The target is the Cyanovirin-N homolog from Tuber borchii.

Target sequence: MSYADSSRNAVLTNGGRTLRAECRNADGNWVTSELDLDTCIGNPNGFLGWGMQNFSHSSEDIKLEEGGRKLTCRPKTVDGGFRERQGIDLNRIQNVNGRLVFQ

Starting nanobody (VHH), numbered sequentially along the chain: EVQLVESGGGLVQPGGSLRLSCAASGFTFSEAVMSWVRQAPGKGLEWVATIEQDGSKTDYVDSVKGRFTISRDNAKKSLYLQMNSLRAEDTAVYYCAANARDSGRGDYYTFYRGQGTLVTVSS

Co-folded model of the target and the binder:
């Protein structure tokens, strides 16, 4: 499942490193929450990977796609070049009582 | 459904060797760039090595260069990591990872990761 199932108005801020959304909490209220994606996404040699860090430090053109369900960008390889645009499903980000959490 | 299943982990003494395997299904293996990543106890996930679709290019994190060899067999849909001269610092759960295009889904690769296999390097 994804935070997107119970959240709305998802956007990227801070040059693409921060996910912000209005997340529905247990009381049924919409709460704005942010998650710094550099704490949970990294760049393994020109790709995107969960459980790693600092993807935005070596990525260009960071976008949120598919209604907030996918992050895409152009991460640099260890050689300093690029592959085709890479994407990662944001299915490891959950809405826990109005708060975005990497799980 | 994409599946990545690692095997070959175990307990080994410093200086020893292990060969890890990863069986892949649910995607076109030959079109994926394959990697090994690892997670030491209490640490974040670390990229270890990458191999291109046809095996023509490999890249390694500096700490394993000269000791580890990534390889693939596209006919068997399998990824391997030969680990030689193992050190205590190589102790980790090792994960097979794939960056693959889902058929017809556009211009980008999607990241997939397996369940992992534990390698313990200890006297």
């Amino acid at each position: 499942m994804s935070y997107a199932d119970s959240s709305r108005n998802a956007v990227l801020t801070n040059g693409g490193r921060t996910l912000r959304a209005e997340c529905r909490n247990a009381d049924g209220n919409w709460v704005t929450s942010e998650l710094d994606l550099d704490t949970c996404i990294g760049n393994p040699n020109g790709f995107l990977g969960w459980g790693m860090q600092n993807f935005s430090h070596s990525s260009e053109d960071i976008k949120l796609e598919e209604g907030g369900r996918k992050l895409t960008c152009r991460p640099k390889t260890v050689d300093g070049g690029f592959r085709e645009r890479q994407g990662i499903d944001l299915n490891r980000i959950q809405n826990v009582n109005g708060r975005l959490v990497f799980q | 459904e994409v599946q990545l299943v690692e095997s070959g982990g175990g307990l080994v003494q410093p200086g020893g060797s292990l060969r890890l395997s990863c069986a892949a299904s649910g995607f076109t293996f030959s079109e994926a760039v394959m990697s090994w990543v690892r997670q030491a106890p209490g640490k974040g996930l670390e990229w270890v090595a990458t191999i291109e679709q046809d095996g023509s290019k490999t890249d390694y994190v500096d700490s394993v260069k000269g000791r580890f060899t990534i390889s693939r067999d596209n006919a068997k849909k399998s990824l391997y990591l030969q680990m030689n001269s193992l050190r205590a610092e190589d102790t980790a759960v090792y994960y097979c990872a794939a960056n693959a295009r889902d058929s017809g889904r556009g211009d980008y690769y999607t990241f997939y990761r397996g369940q992992g296999t534990l390698v313990t390097v200890s006297s």

All structures and binding outcomes described here are computational predictions, not measurements.

In trial 1, p.Phe111Tyr is examined. Predicted binding to the target is essentially unaffected. Either aromatic ring at this CDR3 position lies against target Leu48 and Gly49, and the added hydroxyl finds no evident partner. The starting design remains the baseline.

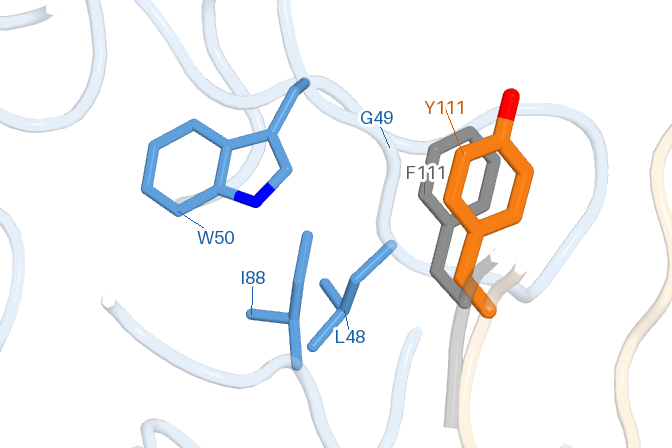
Binder mutation p.Phe111Tyr, with the old side chain in gray, the new one in orange, and target Leu48, Gly49, Trp50 and Ile88 in blue. Here and below, any dashes link polar atoms that lie close in one sampled model; the text follows the consensus of the predictions, so the two can differ.

In trial 2, the p.Tyr109Asn + p.Thr110Asn variant is predicted to bind more strongly. In CDR3, Tyr109 contacts target Phe47, Glu84 and Gln86 and forms backbone hydrogen bonds with Arg85 and Gly87; Asn109 exchanges these for a hydrogen bond to target Gln86. Binder Thr110 only grazes the surface, whereas Asn110 hydrogen-bonds to target Lys70. Small amides may suit these polar strand residues, although this trial cannot separate the two mutations. Both enter the baseline.

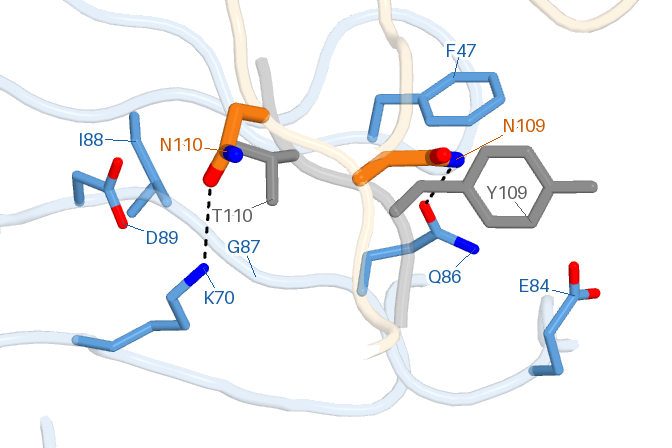
Mutations p.Tyr109Asn + p.Thr110Asn, with target residues including Phe47, Lys70, Gln86 and Gly87.

In trial 3, the p.Glu52Asp variant shows about the same predicted binding. Glu52 in CDR2 forms a salt bridge with target Arg83, while the shorter aspartate holds no stable contact. The pose shifts, and new interactions, including a salt bridge from binder Arg101 to target Glu84, may offset the loss. Glu52 is retained.

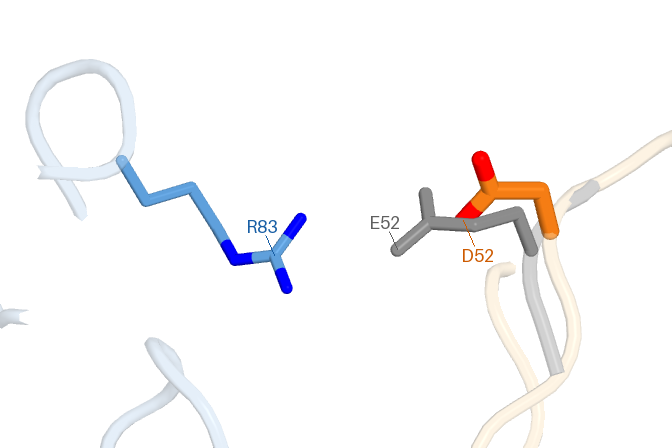
Mutation p.Glu52Asp, with target Arg83.

In trial 4, p.Val33Ile + p.Thr50Ser is modelled as probably unfavorable. Either residue at CDR1 position 33 touches target Phe47. In CDR2, Ser50 hydrogen-bonds to target Asn45, which Thr50 scarcely reaches. The bridge from binder Glu52 to target Arg83 disappears, possibly outweighing new salt bridges from binder Arg105. Neither mutation is kept.

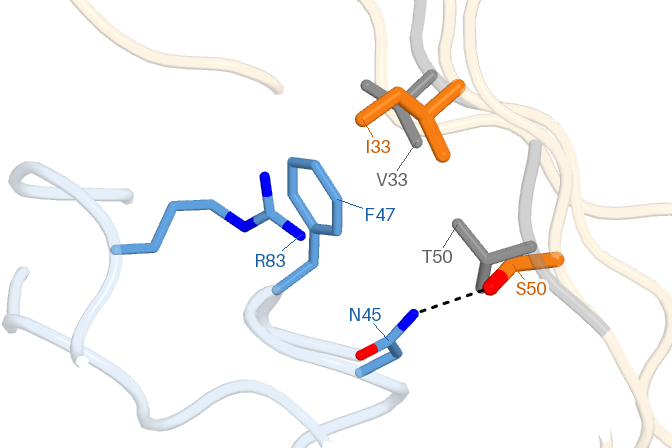
Mutations p.Val33Ile + p.Thr50Ser, with target Asn45, Phe47 and Arg83.

Trial 5 examines the reversion p.Asn110Thr. Computed binding is little changed by it. The hydrogen bond to target Lys70 gives way to glancing contact with Gly87 and Asp89, while binder Arg101 and Arg105 gain salt bridges. This tolerance suggests that Asn109 supplies most of the gain in trial 2. The baseline keeps Asn110.

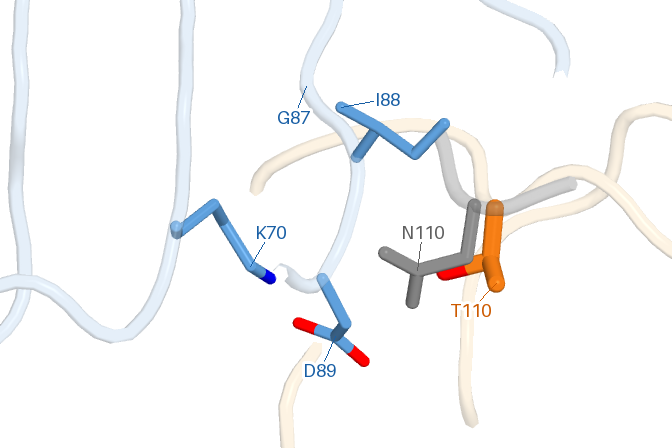
Mutation p.Asn110Thr, with target Lys70, Gly87, Ile88 and Asp89.

In trial 6, the p.Val33Tyr + p.Asn109Gln variant is expected to bind less strongly. Binder Tyr33, like valine, rests against target Phe47. Gln109 loses the hydrogen bond to target Gln86 and instead pairs its backbone with that of target Gly87. The longer amide may fit poorly, or the ring at position 33 may be too bulky; the two effects are not separated. The baseline stands.

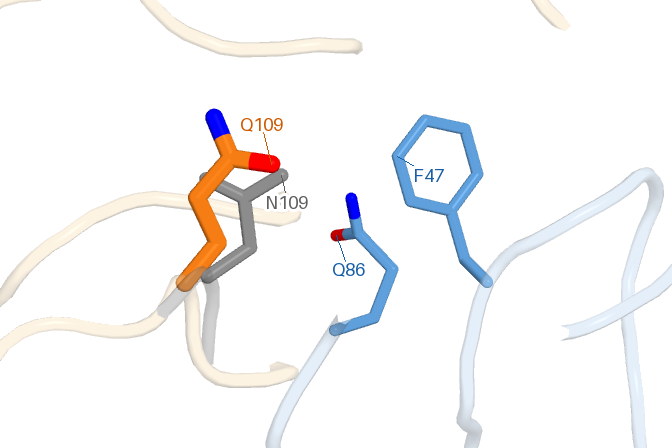
Mutation p.Asn109Gln, with target Phe47 and Gln86.

In trial 7, the p.Tyr108Trp variant shows better predicted binding. Both CDR3 side chains lie across target Thr72, Arg85, Gln86 and Gly87, but tryptophan contacts target Lys70 where tyrosine contacts Glu65. The larger indole plausibly covers this surface more fully, including the aliphatic parts of the lysine and arginine. Trp108 joins the baseline.

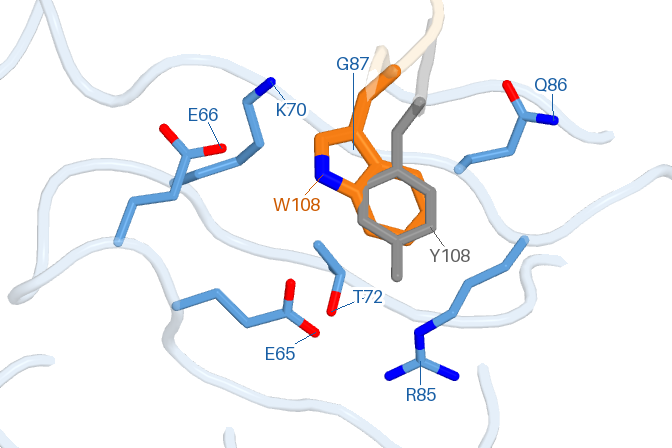
Mutation p.Tyr108Trp, with target residues including Glu65, Lys70, Thr72 and Arg85.

In trial 8, p.Val33Ile + p.Trp108Tyr is predicted to be strongly unfavorable. Binder Ile33 maintains contact with target Phe47, and Tyr108 touches the same residues as tryptophan while adding a hydrogen bond to target Glu65. Framework Leu45, however, loses its backbone hydrogen bond to target Gly51. Given trial 7, removing the indole likely explains part of the decline, and isoleucine may add to it. Neither mutation is adopted.

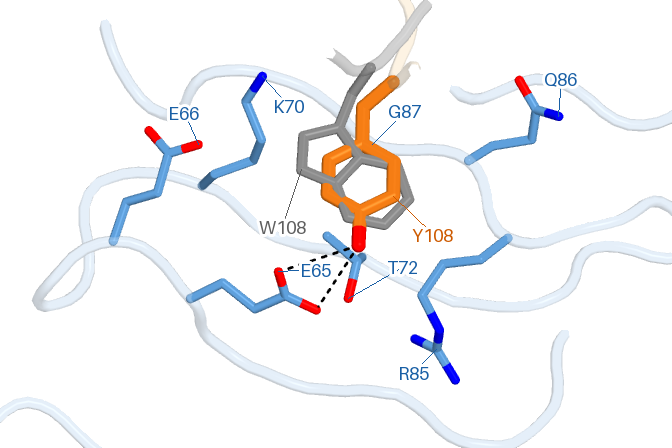
Mutation p.Trp108Tyr, with target residues including Glu65, Lys70, Thr72 and Arg85.

Trial 9 examines p.Trp108Asp. Predicted binding is greatly diminished by it. The broad contact of the indole with target Lys70, Thr72 and Arg85 to Gly87 has no clear replacement, because the variant cannot be placed reliably. A small carboxylate apparently cannot substitute for aromatic surface, even beside basic residues. Trp108 stays.

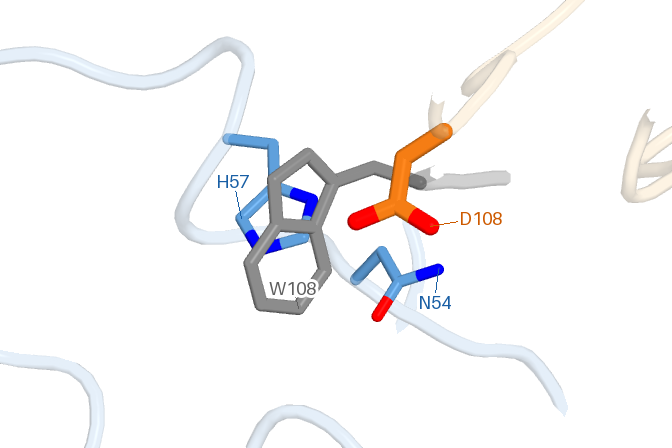
Mutation p.Trp108Asp, with the previous binder superimposed on the new pose and target Asn54 and His57 drawn.

In trial 10, the p.Glu52Asp variant, now on the Trp108 baseline, is predicted to bind far less strongly. The salt bridge to target Arg83 is again lost, along with the links from binder Leu45, Arg101 and Asn109 to target Gly51, Glu84 and Gln86, respectively. The Arg101 bridge is gained in trial 3 but lost here, so the cost of shortening Glu52 may depend on whether other contacts compensate. The baseline is unchanged.

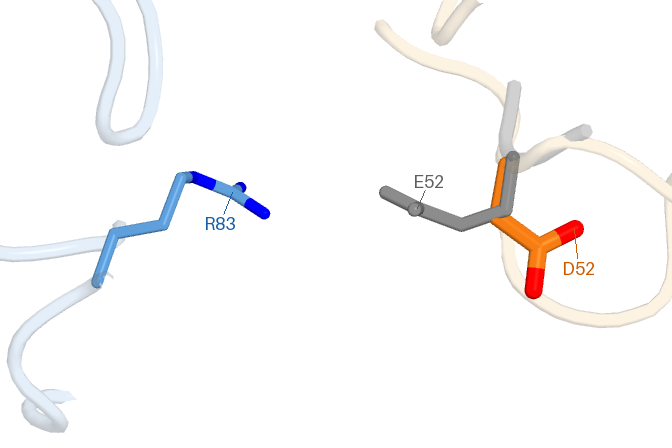
Mutation p.Glu52Asp, shown with target Arg83.

In trial 11, the p.Glu52His variant shows much poorer computed binding. Histidine lacks the negative charge that pairs glutamate with target Arg83. This is a plausible cause, but no dependable pose emerges from which to read new contacts. Glu52 is retained.

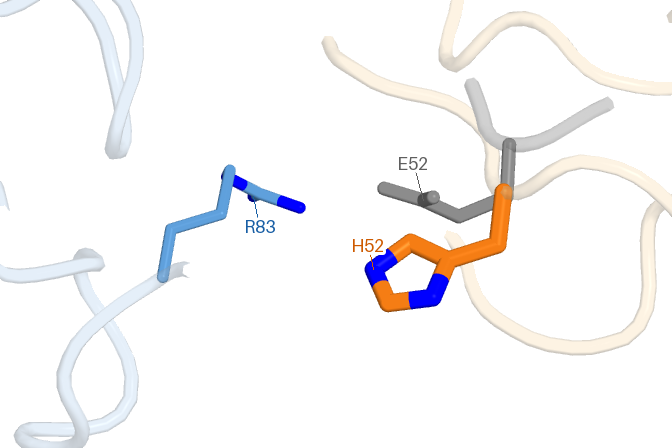
Mutation p.Glu52His, with target Arg83.

In trial 12, p.Asn99Tyr is modelled as favorable. Asn99 in CDR3 touches target Phe47, and tyrosine extends this contact to Pro44, consistent with a ring suiting this nonpolar loop patch. Elsewhere, binder Trp108 gains hydrogen bonds to target Glu65 and Lys70, and binder Asn110 gains one to the backbone of target Asp89, so some of the benefit may be indirect. Tyr99 enters the baseline.

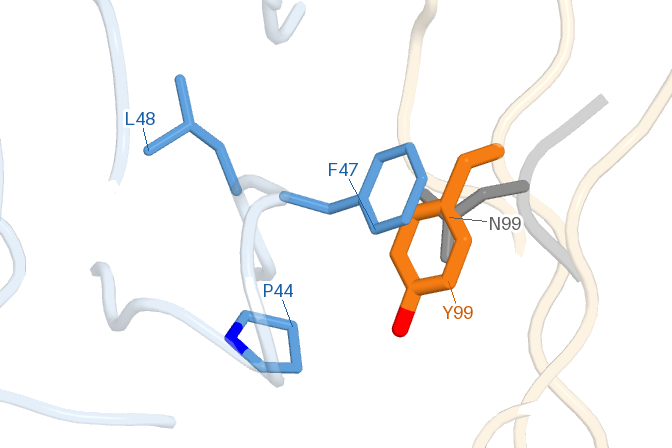
Mutation p.Asn99Tyr, with target Pro44, Phe47 and Leu48.

Trial 13 examines the reversion p.Asn109Tyr. Predicted binding is diminished by it. Tyrosine returns to target Phe47 at the expense of the hydrogen bond to Gln86. The hydrogen bonds from binder Leu45 to target Gly51 and from binder Trp108 to target Glu65 also disappear, suggesting that the ring disturbs the wider fit. Asn109 stays.

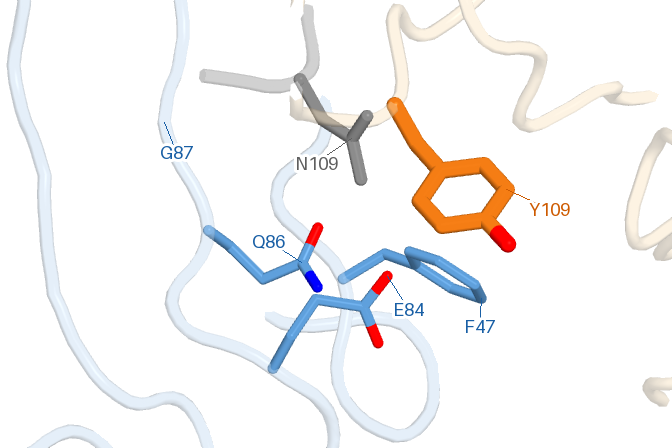
Mutation p.Asn109Tyr, with target Phe47, Glu84, Gln86 and Gly87.

In trial 14, the p.Glu52His variant, now on the Tyr99 baseline, is expected to bind far less strongly. The acidic partner of target Arg83 is removed, and the placement of the binder is again uncertain. The added contact from Tyr99 appears unable to compensate, and the mutation is discarded.

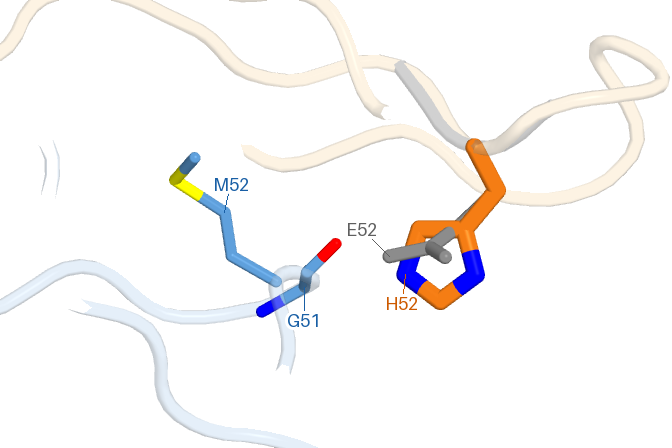
Mutation p.Glu52His, with the previous binder superimposed on the new pose and target Gly51 and Met52 drawn.

In trial 15, the p.Arg105Asn variant shows slightly poorer predicted binding. Arg105 in CDR3 has no persistent target contact in the baseline, whereas Asn105 hydrogen-bonds to target Lys70. Binder Trp108 meanwhile loses its hydrogen bonds to target Glu65 and Lys70 and gains contact with Gln86 and Gly87. The new bond may therefore compete with existing ones. Arg105 is retained.

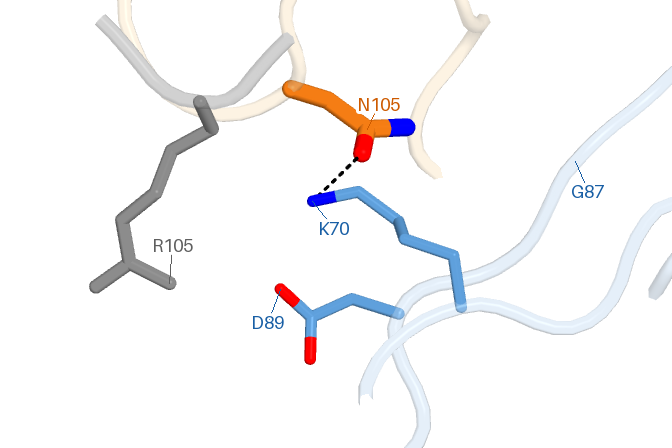
Mutation p.Arg105Asn, with target Lys70, Gly87 and Asp89.

The best design overall is that of trial 12, which carries p.Asn99Tyr + p.Tyr108Trp + p.Tyr109Asn + p.Thr110Asn. Its interface is modelled with confidence, and its predicted binding is far better than that of the starting nanobody.

Final sequence: EVQLVESGGGLVQPGGSLRLSCAASGFTFSEAVMSWVRQAPGKGLEWVATIEQDGSKTDYVDSVKGRFTISRDNAKKSLYLQMNSLRAEDTAVYYCAAYARDSGRGDWNNFYRGQGTLVTVSS

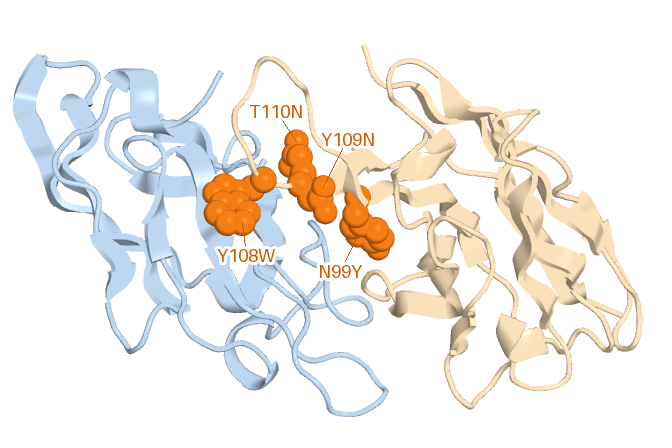
The final complex, with the target in pale blue, the binder in pale orange, and side chains that differ from the start as orange spheres.

Against this target, the predictions favor a CDR3 with aromatic side chains at positions 99 and 108: tyrosine against target Pro44 and Phe47, and tryptophan across target Glu65, Lys70, Thr72 and Arg85. They also favor a short amide at binder position 109, directed at target Gln86, and glutamate at position 52, opposite target Arg83. Where tested, binder position 110 accepts asparagine or threonine, and position 111 accepts phenylalanine or tyrosine beside target Leu48 and Gly49.

Several unmutated binder residues also carry the modelled interface. Framework Leu45 meets target Gly51 and Met52, framework Trp47 covers target Pro44, Asn45 and Val78, and CDR2 Lys57 and Asp59 pair with target Asp79 and Asn45, respectively.

The predictions disfavor aspartate at binder position 108, tyrosine at 109 and histidine at 52, where even aspartate is tolerated in only one of two backgrounds. Valine is the safer choice at position 33, although larger residues appear only alongside other mutations. An added hydrogen bond does not by itself improve predicted binding, particularly when established contacts are lost with it.